# Pairing a minibinder with an exposed strand of a DUF5666 protein

An exposed β-strand poses a particular chemical problem. Its backbone offers hydrogen bonds that almost any partner strand could make, and that water already satisfies, so a binder must also suit the surrounding side chains. On this target, a DUF5666 domain-containing protein from candidate division NC10, those include small hydrophobic groups and a neighbouring stretch of polar and charged ones.

All structures and binding outcomes here are computed predictions, and none comes from an experiment.

Target sequence: MKLCKPFITLTVTIALIALGKAGPSPAADRDTAATPTEAAQGETAMVRTVVGTVTAVVPESNTLVVAVPTGKTDTLVVGASVTDQTVIKEGRTTKRLADLKVGDRVWMQFERVESGDIARTIVIK

Starting minibinder, 63 residues: SRYSLPEIVRRVLRIDERYRKKYGAKRGSWEFIVRKDGSVPGVPLKIRAKDGSPRYLNIRLPQ

Backbone model:
Amino acid sequence: MKLCKPFITLTVTIALIALGKAGPSPAADRDTAATPTEAAQGETAMVRTVVGTVTAVVPESNTLVVAVPTGKTDTLVVGASVTDQTVIKEGRTTKRLADLKVGDRVWMQFERVESGDIARTIVIK
Amino acid sequence: SRYSLPEIVRRVLRIDERYRKKYGAKRGSWEFIVRKDGSVPGVPLKIRAKDGSPRYLNIRLPQ
């Protein structure tokens, strides 16, 4: 019998990374090439909000993984990039990615851009 | 036997890391569905290669 206890608390190794107040991204990606691409891809303006449970915290790649129940039976799993522009808070207290742990319930606002999902605001509940 | 959600996530993270290294990408992200029976239809990875170009991969986990 391979009956595992449903311990949802999966611990992922956490490396403490000093604050990454890196300089602003260069504007070199402001492309005005011969293919003038409007924001017709809608995705560049699409900000999404989910409420879910932290399933993994990966400081080495600045990734937060959130599991979001959808409908009655499915789960959406989002691996979002956390940057130094990402605001993480609990109540009125500012937090860091390393302060999140598996099992935390979060409200996450993220932006779907061409390079992926970028976390904008994370609120620990 | 099916994998638990944490195991699925760990496998996806390993695959994501491998492909980011292969393309020299700085960051990647992904969204996927886990169905009630534990199956995962596919994992679309979006990464940006070092040359700035987007890479889109749809990875299937064994079920």

The binder's first strand lies alongside the target's, with binder Trp30, Phe32 and Val34 making backbone hydrogen bonds to target Gly79, Val77 and Thr75, respectively. The binder's first helix covers target Thr55, Val58 and Val65, while its second strand meets the target loop running from Glu114 to Gly116. Each round modifies the best design so far and is judged against it.

## Round 1: R20L and E31V

With R20L and E31V, the binder is predicted to bind more weakly. Its Glu31, in the first strand, forms a salt bridge with target Arg112, despite lying near the like-charged Asp117. Valine rests against target Leu76 and Val78 but cannot pair charges, a plausible cost. In the helix, Leu20 loses arginine's faint contact with target Ser61. Neither substitution is kept.

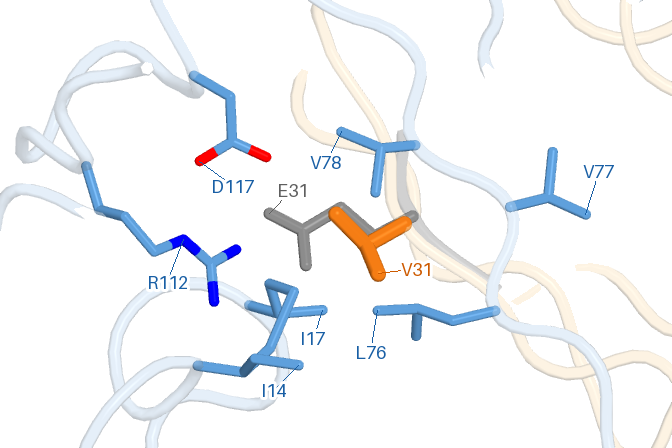
E31V near target Leu76, Val78, Arg112 and Asp117, with the old side chain in gray, the new one in orange and target residues in blue. The close-ups each come from a single predicted structure, whose polar contacts are dashed; the text goes by what most predictions agree on, which may be fewer bonds.

## Round 2: L13F and K46L

Computed binding goes down with L13F and K46L. On the binder's helix, Phe13 reaches beyond target Val58 to Thr63 and Val65, while Leu46 gives up lysine's contact with target Gly116 and only grazes Glu114. The binder shifts, its Ser29 rearranging against target Asp117 and its Trp30 leaving target Val78. That disturbance may outweigh the ring's added reach, and the starting design stays.

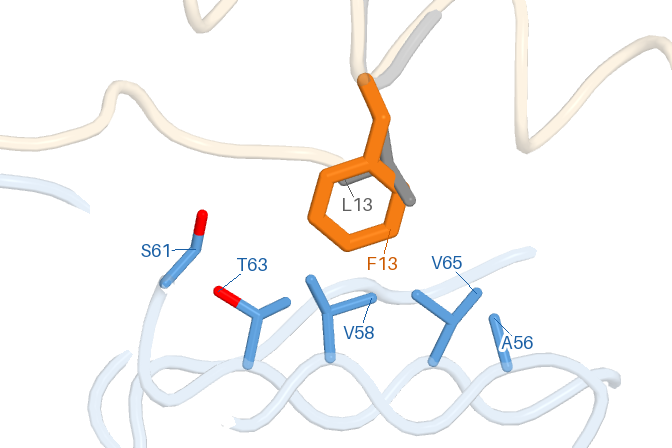
L13F beside target Val58, Thr63 and Val65, with the old binder overlaid on the new pose.

## Round 3: W30Q and F32G

The W30Q and F32G variant scores far below the starting design and is dropped. Binder Trp30 ordinarily lies against target Val65, Val78 and Gly79, and Phe32 against target Val77. The variant cannot be placed reliably, so its contacts are unknown. Removing both rings probably costs hydrophobic burial, and flexible glycine may also loosen the strand.

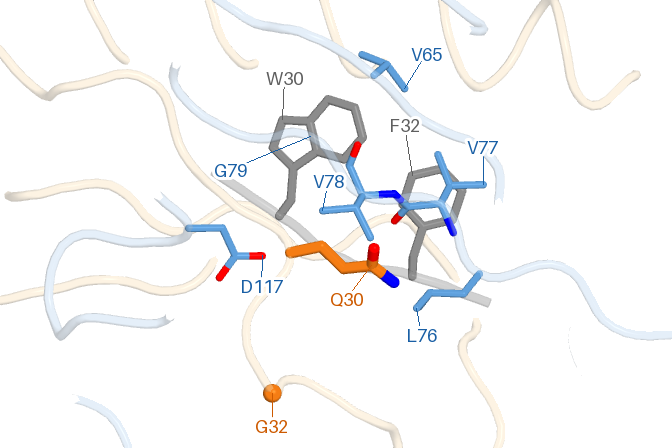
W30Q and F32G superimposed on the earlier pose, near target Val65, Val77, Val78 and Gly79.

## Round 4: R48L and Y56R

Together, R48L and Y56R are expected to enhance affinity. In the binder's second strand, position 48 trades a salt bridge with target Glu114 for leucine packing against Ser115. Arg56, in the third strand, only brushes Glu114, as tyrosine does, and binder Arg27 gains a hydrogen bond to Ser115. A closer fit around that serine may explain the gain, though neither substitution can be credited alone. Both are carried forward.

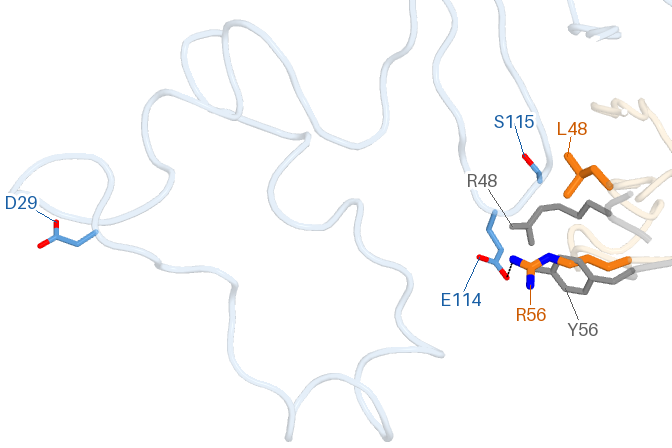
R48L and Y56R with target Glu114 and Ser115.

## Round 5: L5A and F32K

L5A with F32K sends computed binding sharply down. Before the change, Leu5 in the binder's helix lightly touches target Thr55, Ala67, Thr75 and Val77, and Phe32 sits against Val77. Afterwards, no dependable arrangement emerges. Shortening the leucine while putting a charge beside Val77 plausibly spoils a nonpolar patch. The pair is discarded.

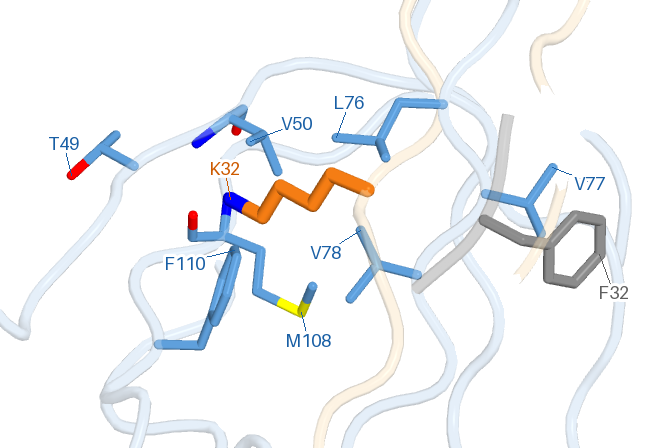
F32K placed on the earlier pose, near target Leu76, Val77 and Val78.

## Round 6: F32Y and V34L

The design carrying F32Y and V34L is predicted to bind much more weakly and is set aside. Both strand residues keep their backbone bonds, and Tyr32 still meets target Val77. Binder Gly28 even gains a hydrogen bond to target Ser81, and Trp30 a contact with Val77. These contacts do not explain the loss.

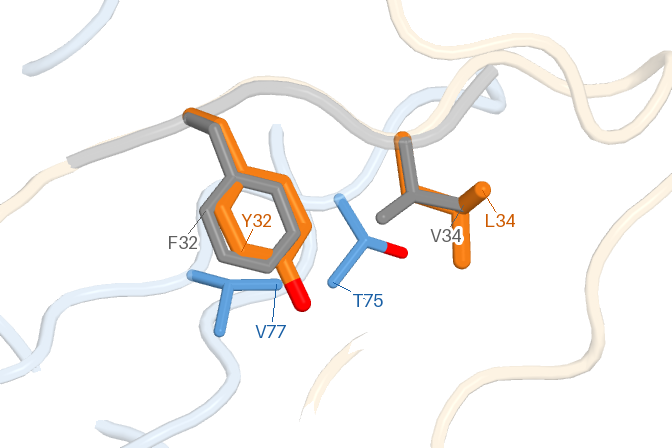
F32Y and V34L opposite target Thr75 and Val77.

## Round 7: L13F and E31D

Combining L13F with E31D is expected to reduce affinity. Binder Phe13 again spreads over target Val58, Thr63 and Val65. Asp31 preserves the salt bridge to target Arg112, but stops packing against Asp117 while remaining near its negative charge. Binder Lys46 also comes close to the positive Arg112. Charge repulsion or the bulkier ring could be responsible, and neither substitution is retained.

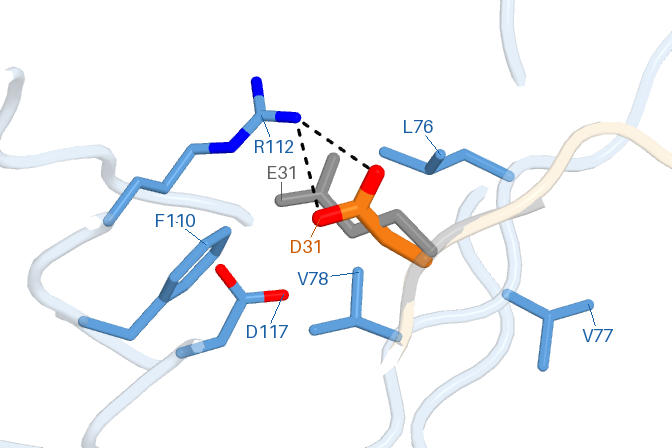
E31D among target Val78, Arg112 and Asp117.

## Round 8: R27K and F32H

With R27K and F32H, the variant scores far below the best design so far, which stands. Binder Arg27, in the first strand, normally hydrogen-bonds to target Ser115 and leans on Ile118. Lysine keeps the charge without arginine's broad bonding group, and histidine is a more polar partner than phenylalanine for target Val77. Either could matter, but the modelled complex is too uncertain to tell.

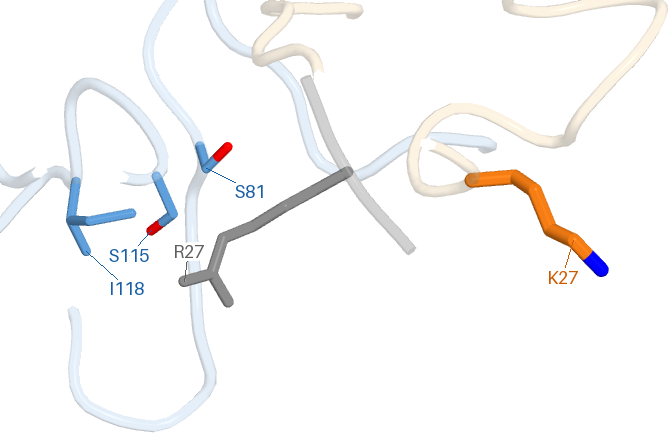
R27K overlaid on the earlier pose, with target Ser81, Ser115 and Ile118.

## Round 9: R20Y and V34I

Computed binding falls steeply with R20Y and V34I, so both are left behind. Binder Ile34 holds its backbone bond to target Thr75 and adds contact with Val77, while Leu5 settles against target Thr55. However, Tyr20 has no lasting contact where arginine skims target Ser61, and binder Arg27 loses its bond to Ser115. These polar losses may contribute, without clearly explaining so large a fall.

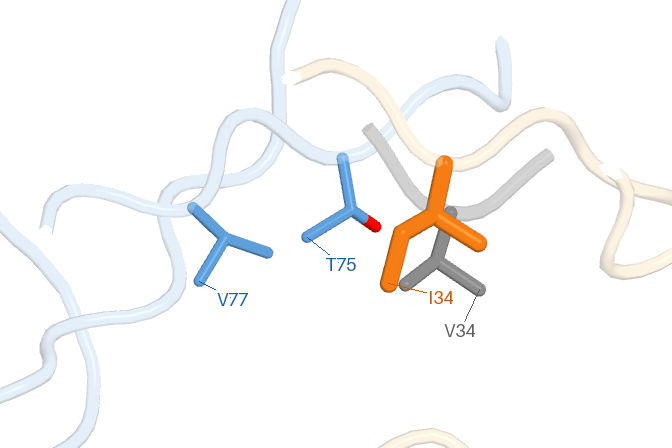
V34I next to target Thr75 and Val77.

## Round 10: W30F

With W30F alone, the binder is predicted to bind much more tightly. Phe30 keeps the backbone bond to target Gly79 and the packing against Val65 and Gly79, but lets go of Val78. On the binder's helix, Leu13 now reaches Val65, and Arg20 hydrogen-bonds to target Thr63 and the backbone of Ser61.

The gain belongs to this substitution, since nothing else is changed. A reasonable inference is that the smaller ring lets the helix seat more closely, so a residue can matter through the room it leaves its neighbours. W30F joins the best design so far.

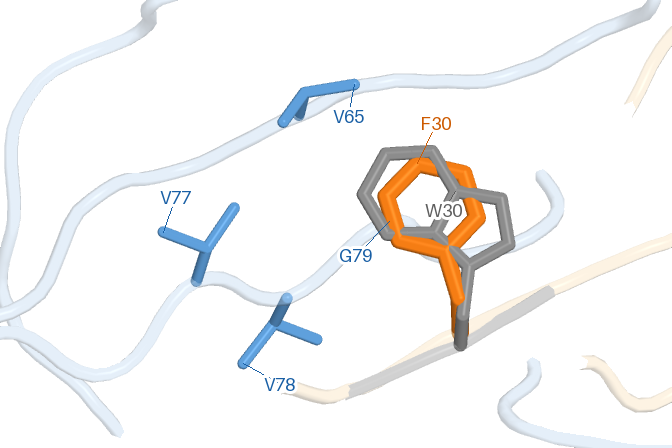
W30F with target Val65, Val77, Val78 and Gly79.

## Round 11: R35K and R56P

R35K plus R56P is expected to lower affinity. In a binder loop, lysine at 35 is as peripheral to target Thr73 and Asp74 as arginine. Binder Arg56, however, by now forms a salt bridge with target Glu114, which proline removes, and Arg27 slips off target Ile118. The lost bridge and proline's poor fit in strands are likely contributors. Both arginines stay.

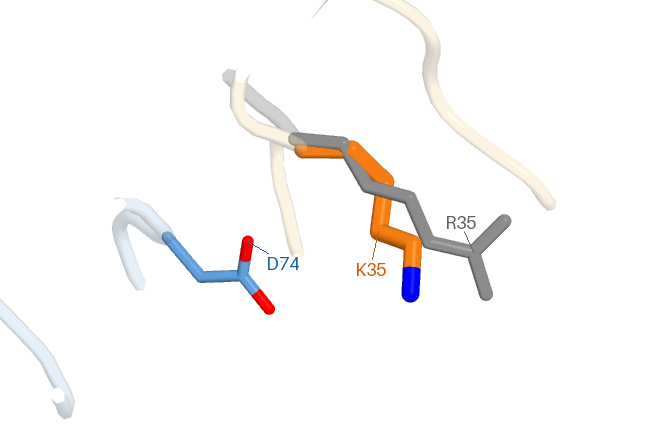
R35K near target Asp74.

## Round 12: V34A and P54L

The V34A and P54L pair scores below the best design so far and is not adopted. Binder Ala34 retains the backbone bond to target Thr75, while Leu54, in the third strand, adds target Ser115 to proline's contact with Glu114. The contacts show no obvious penalty, although alanine's weaker preference for strands is a possible one.

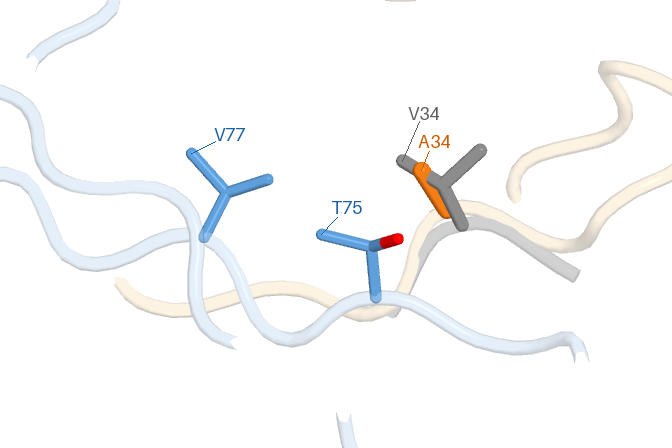
V34A by target Thr75 and Val77, with the old binder superimposed on the new pose.

## Round 13: S29D and R35D

S29D and R35D are expected to reduce affinity greatly. Binder Ser29 nestles against target Gly116 and Asp117, bonding to the latter's backbone, and Arg35 lies at the fringe of target Asp74. Each new aspartate would therefore approach an acidic residue. Repulsion is a sensible guess, but the variant yields no trustworthy complex to inspect and is dropped.

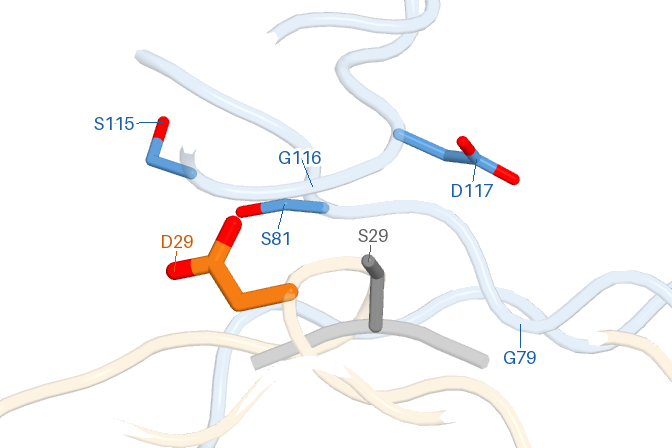
S29D laid onto the earlier pose, beside target Ser115, Gly116 and Asp117.

## Round 14: L48F and R56Y

After L48F and R56Y, computed binding goes far down. Binder Phe48 touches target Glu114 as well as Ser115, but Tyr56 forfeits the salt bridge to Glu114 and merely skims target Pro26 and Arg30. As in round 11, removing Arg56 accompanies a loss, which suggests that its charge is useful, though the ring at 48 may also hurt. Leu48 and Arg56 remain.

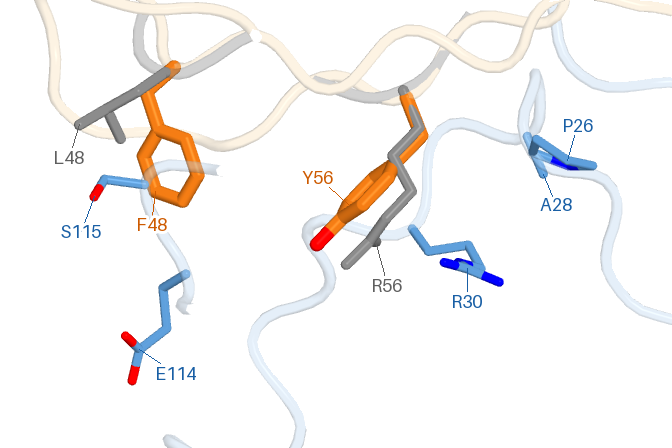
L48F and R56Y with target Pro26, Arg30, Glu114 and Ser115, the old binder overlaid on the new pose.

## Round 15: F32I and L48Y

A binder with F32I and L48Y is predicted to bind far more weakly. Locally, little changes: Ile32 still pairs with and packs against target Val77, and Tyr48 still meets target Ser115. Farther away, binder Arg20 loses its bonds to target Ser61 and Thr63, and Arg27 leaves target Ile118. The new shapes may alter how the binder sits. Neither is kept.

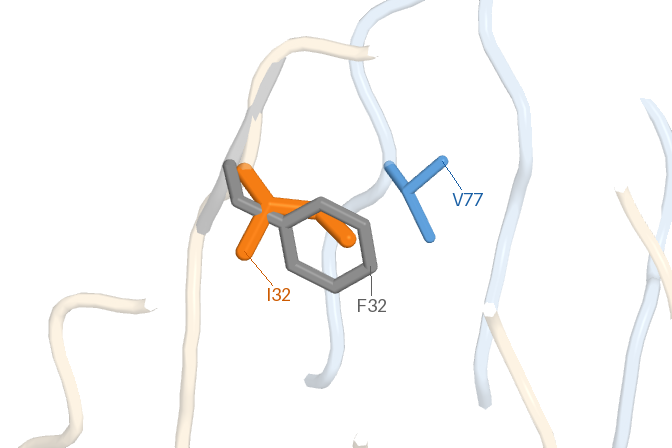
F32I against target Val77.

## Round 16: K46T and P54V

Computed binding goes up with K46T and P54V. Binder Thr46 contacts target Ser115 in addition to Gly116, and position 54 moves from target Glu114 to Ser115. Binder Arg27 gains a bond to that serine's backbone, although Leu13 loses target Val65. Threonine and valine are β-branched residues that favor strands, so together they may steady the binder's sheet against this loop. Both are carried forward.

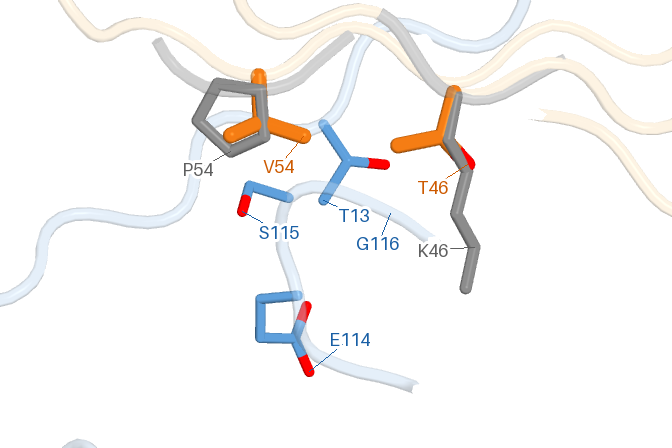
K46T and P54V near target Glu114, Ser115 and Gly116, with the old binder placed on the new pose.

## Round 17: V34I and K36Q

V34I and K36Q leave computed binding essentially unchanged. Binder Ile34 again adds contact with target Val77. In the adjoining loop, Gln36 stays against target Thr73 and gains a backbone hydrogen bond to Asp74, while binder Leu5 engages target Thr55 and Ala67. Added contacts need not bring a net benefit, and the pair is not taken up.

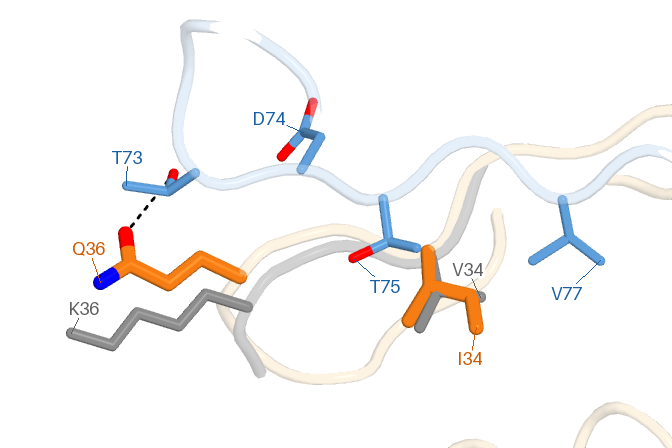
V34I and K36Q alongside target Thr73, Asp74, Thr75 and Val77.

## Round 18: F30H and V34M

The variant with F30H and V34M scores below the best design so far. Binder His30 keeps its backbone bond and packing with target Gly79 but loses Val65, whereas Met34 adds packing to its backbone bond with target Thr75. A smaller, more polar ring probably covers Val65 poorly, though methionine's share is unresolved. Both substitutions are discarded.

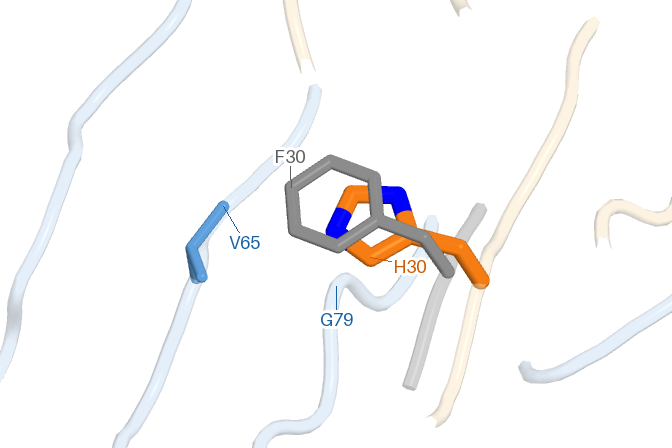
F30H with target Val65 and Gly79.

## The resulting design

The best design overall comes from round 16 and carries W30F, K46T, R48L, P54V and Y56R. It is predicted to bind much more tightly than the starting design, and its interface is modelled with confidence.

Final sequence: SRYSLPEIVRRVLRIDERYRKKYGAKRGSFEFIVRKDGSVPGVPLTILAKDGSVRRLNIRLPQ

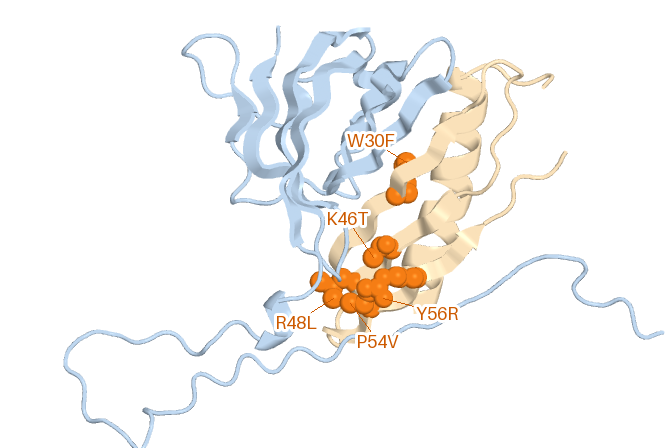
The whole final complex, with the target in pale blue, the binder in pale orange and side chains that differ from the start as orange spheres.

## What this target wants from a binder

The predictions favor a strand whose positions 30, 32 and 34 pair with target Gly79, Val77 and Thr75. The clearest preference is for phenylalanine at 30, which covers target Val65 with less bulk than tryptophan. Phenylalanine also appears important at 32, where every replacement accompanies a large predicted loss, though always alongside another substitution. Valine suffices at 34.

Around the target's Glu114 to Gly116 loop, the favored combination is uncharged, nonaromatic Thr46, Leu48 and Val54, with binder Arg27 bonding to Ser115 and Arg56 pairing with Glu114. The predictions also support keeping the binder's small Ser29 beside target Asp117, its Glu31 opposite target Arg112, its Leu13 on target Val58, and its Arg20 within reach of target Ser61 and Thr63.

On the less certain evidence of paired substitutions, they disfavor acidic residues at binder positions 29 and 35, aromatic rings at 13 and 48, polar residues at 30, and removal of Arg56. Throughout, they favor side chains that let the helix and strands sit on the target together over those that simply touch more of it.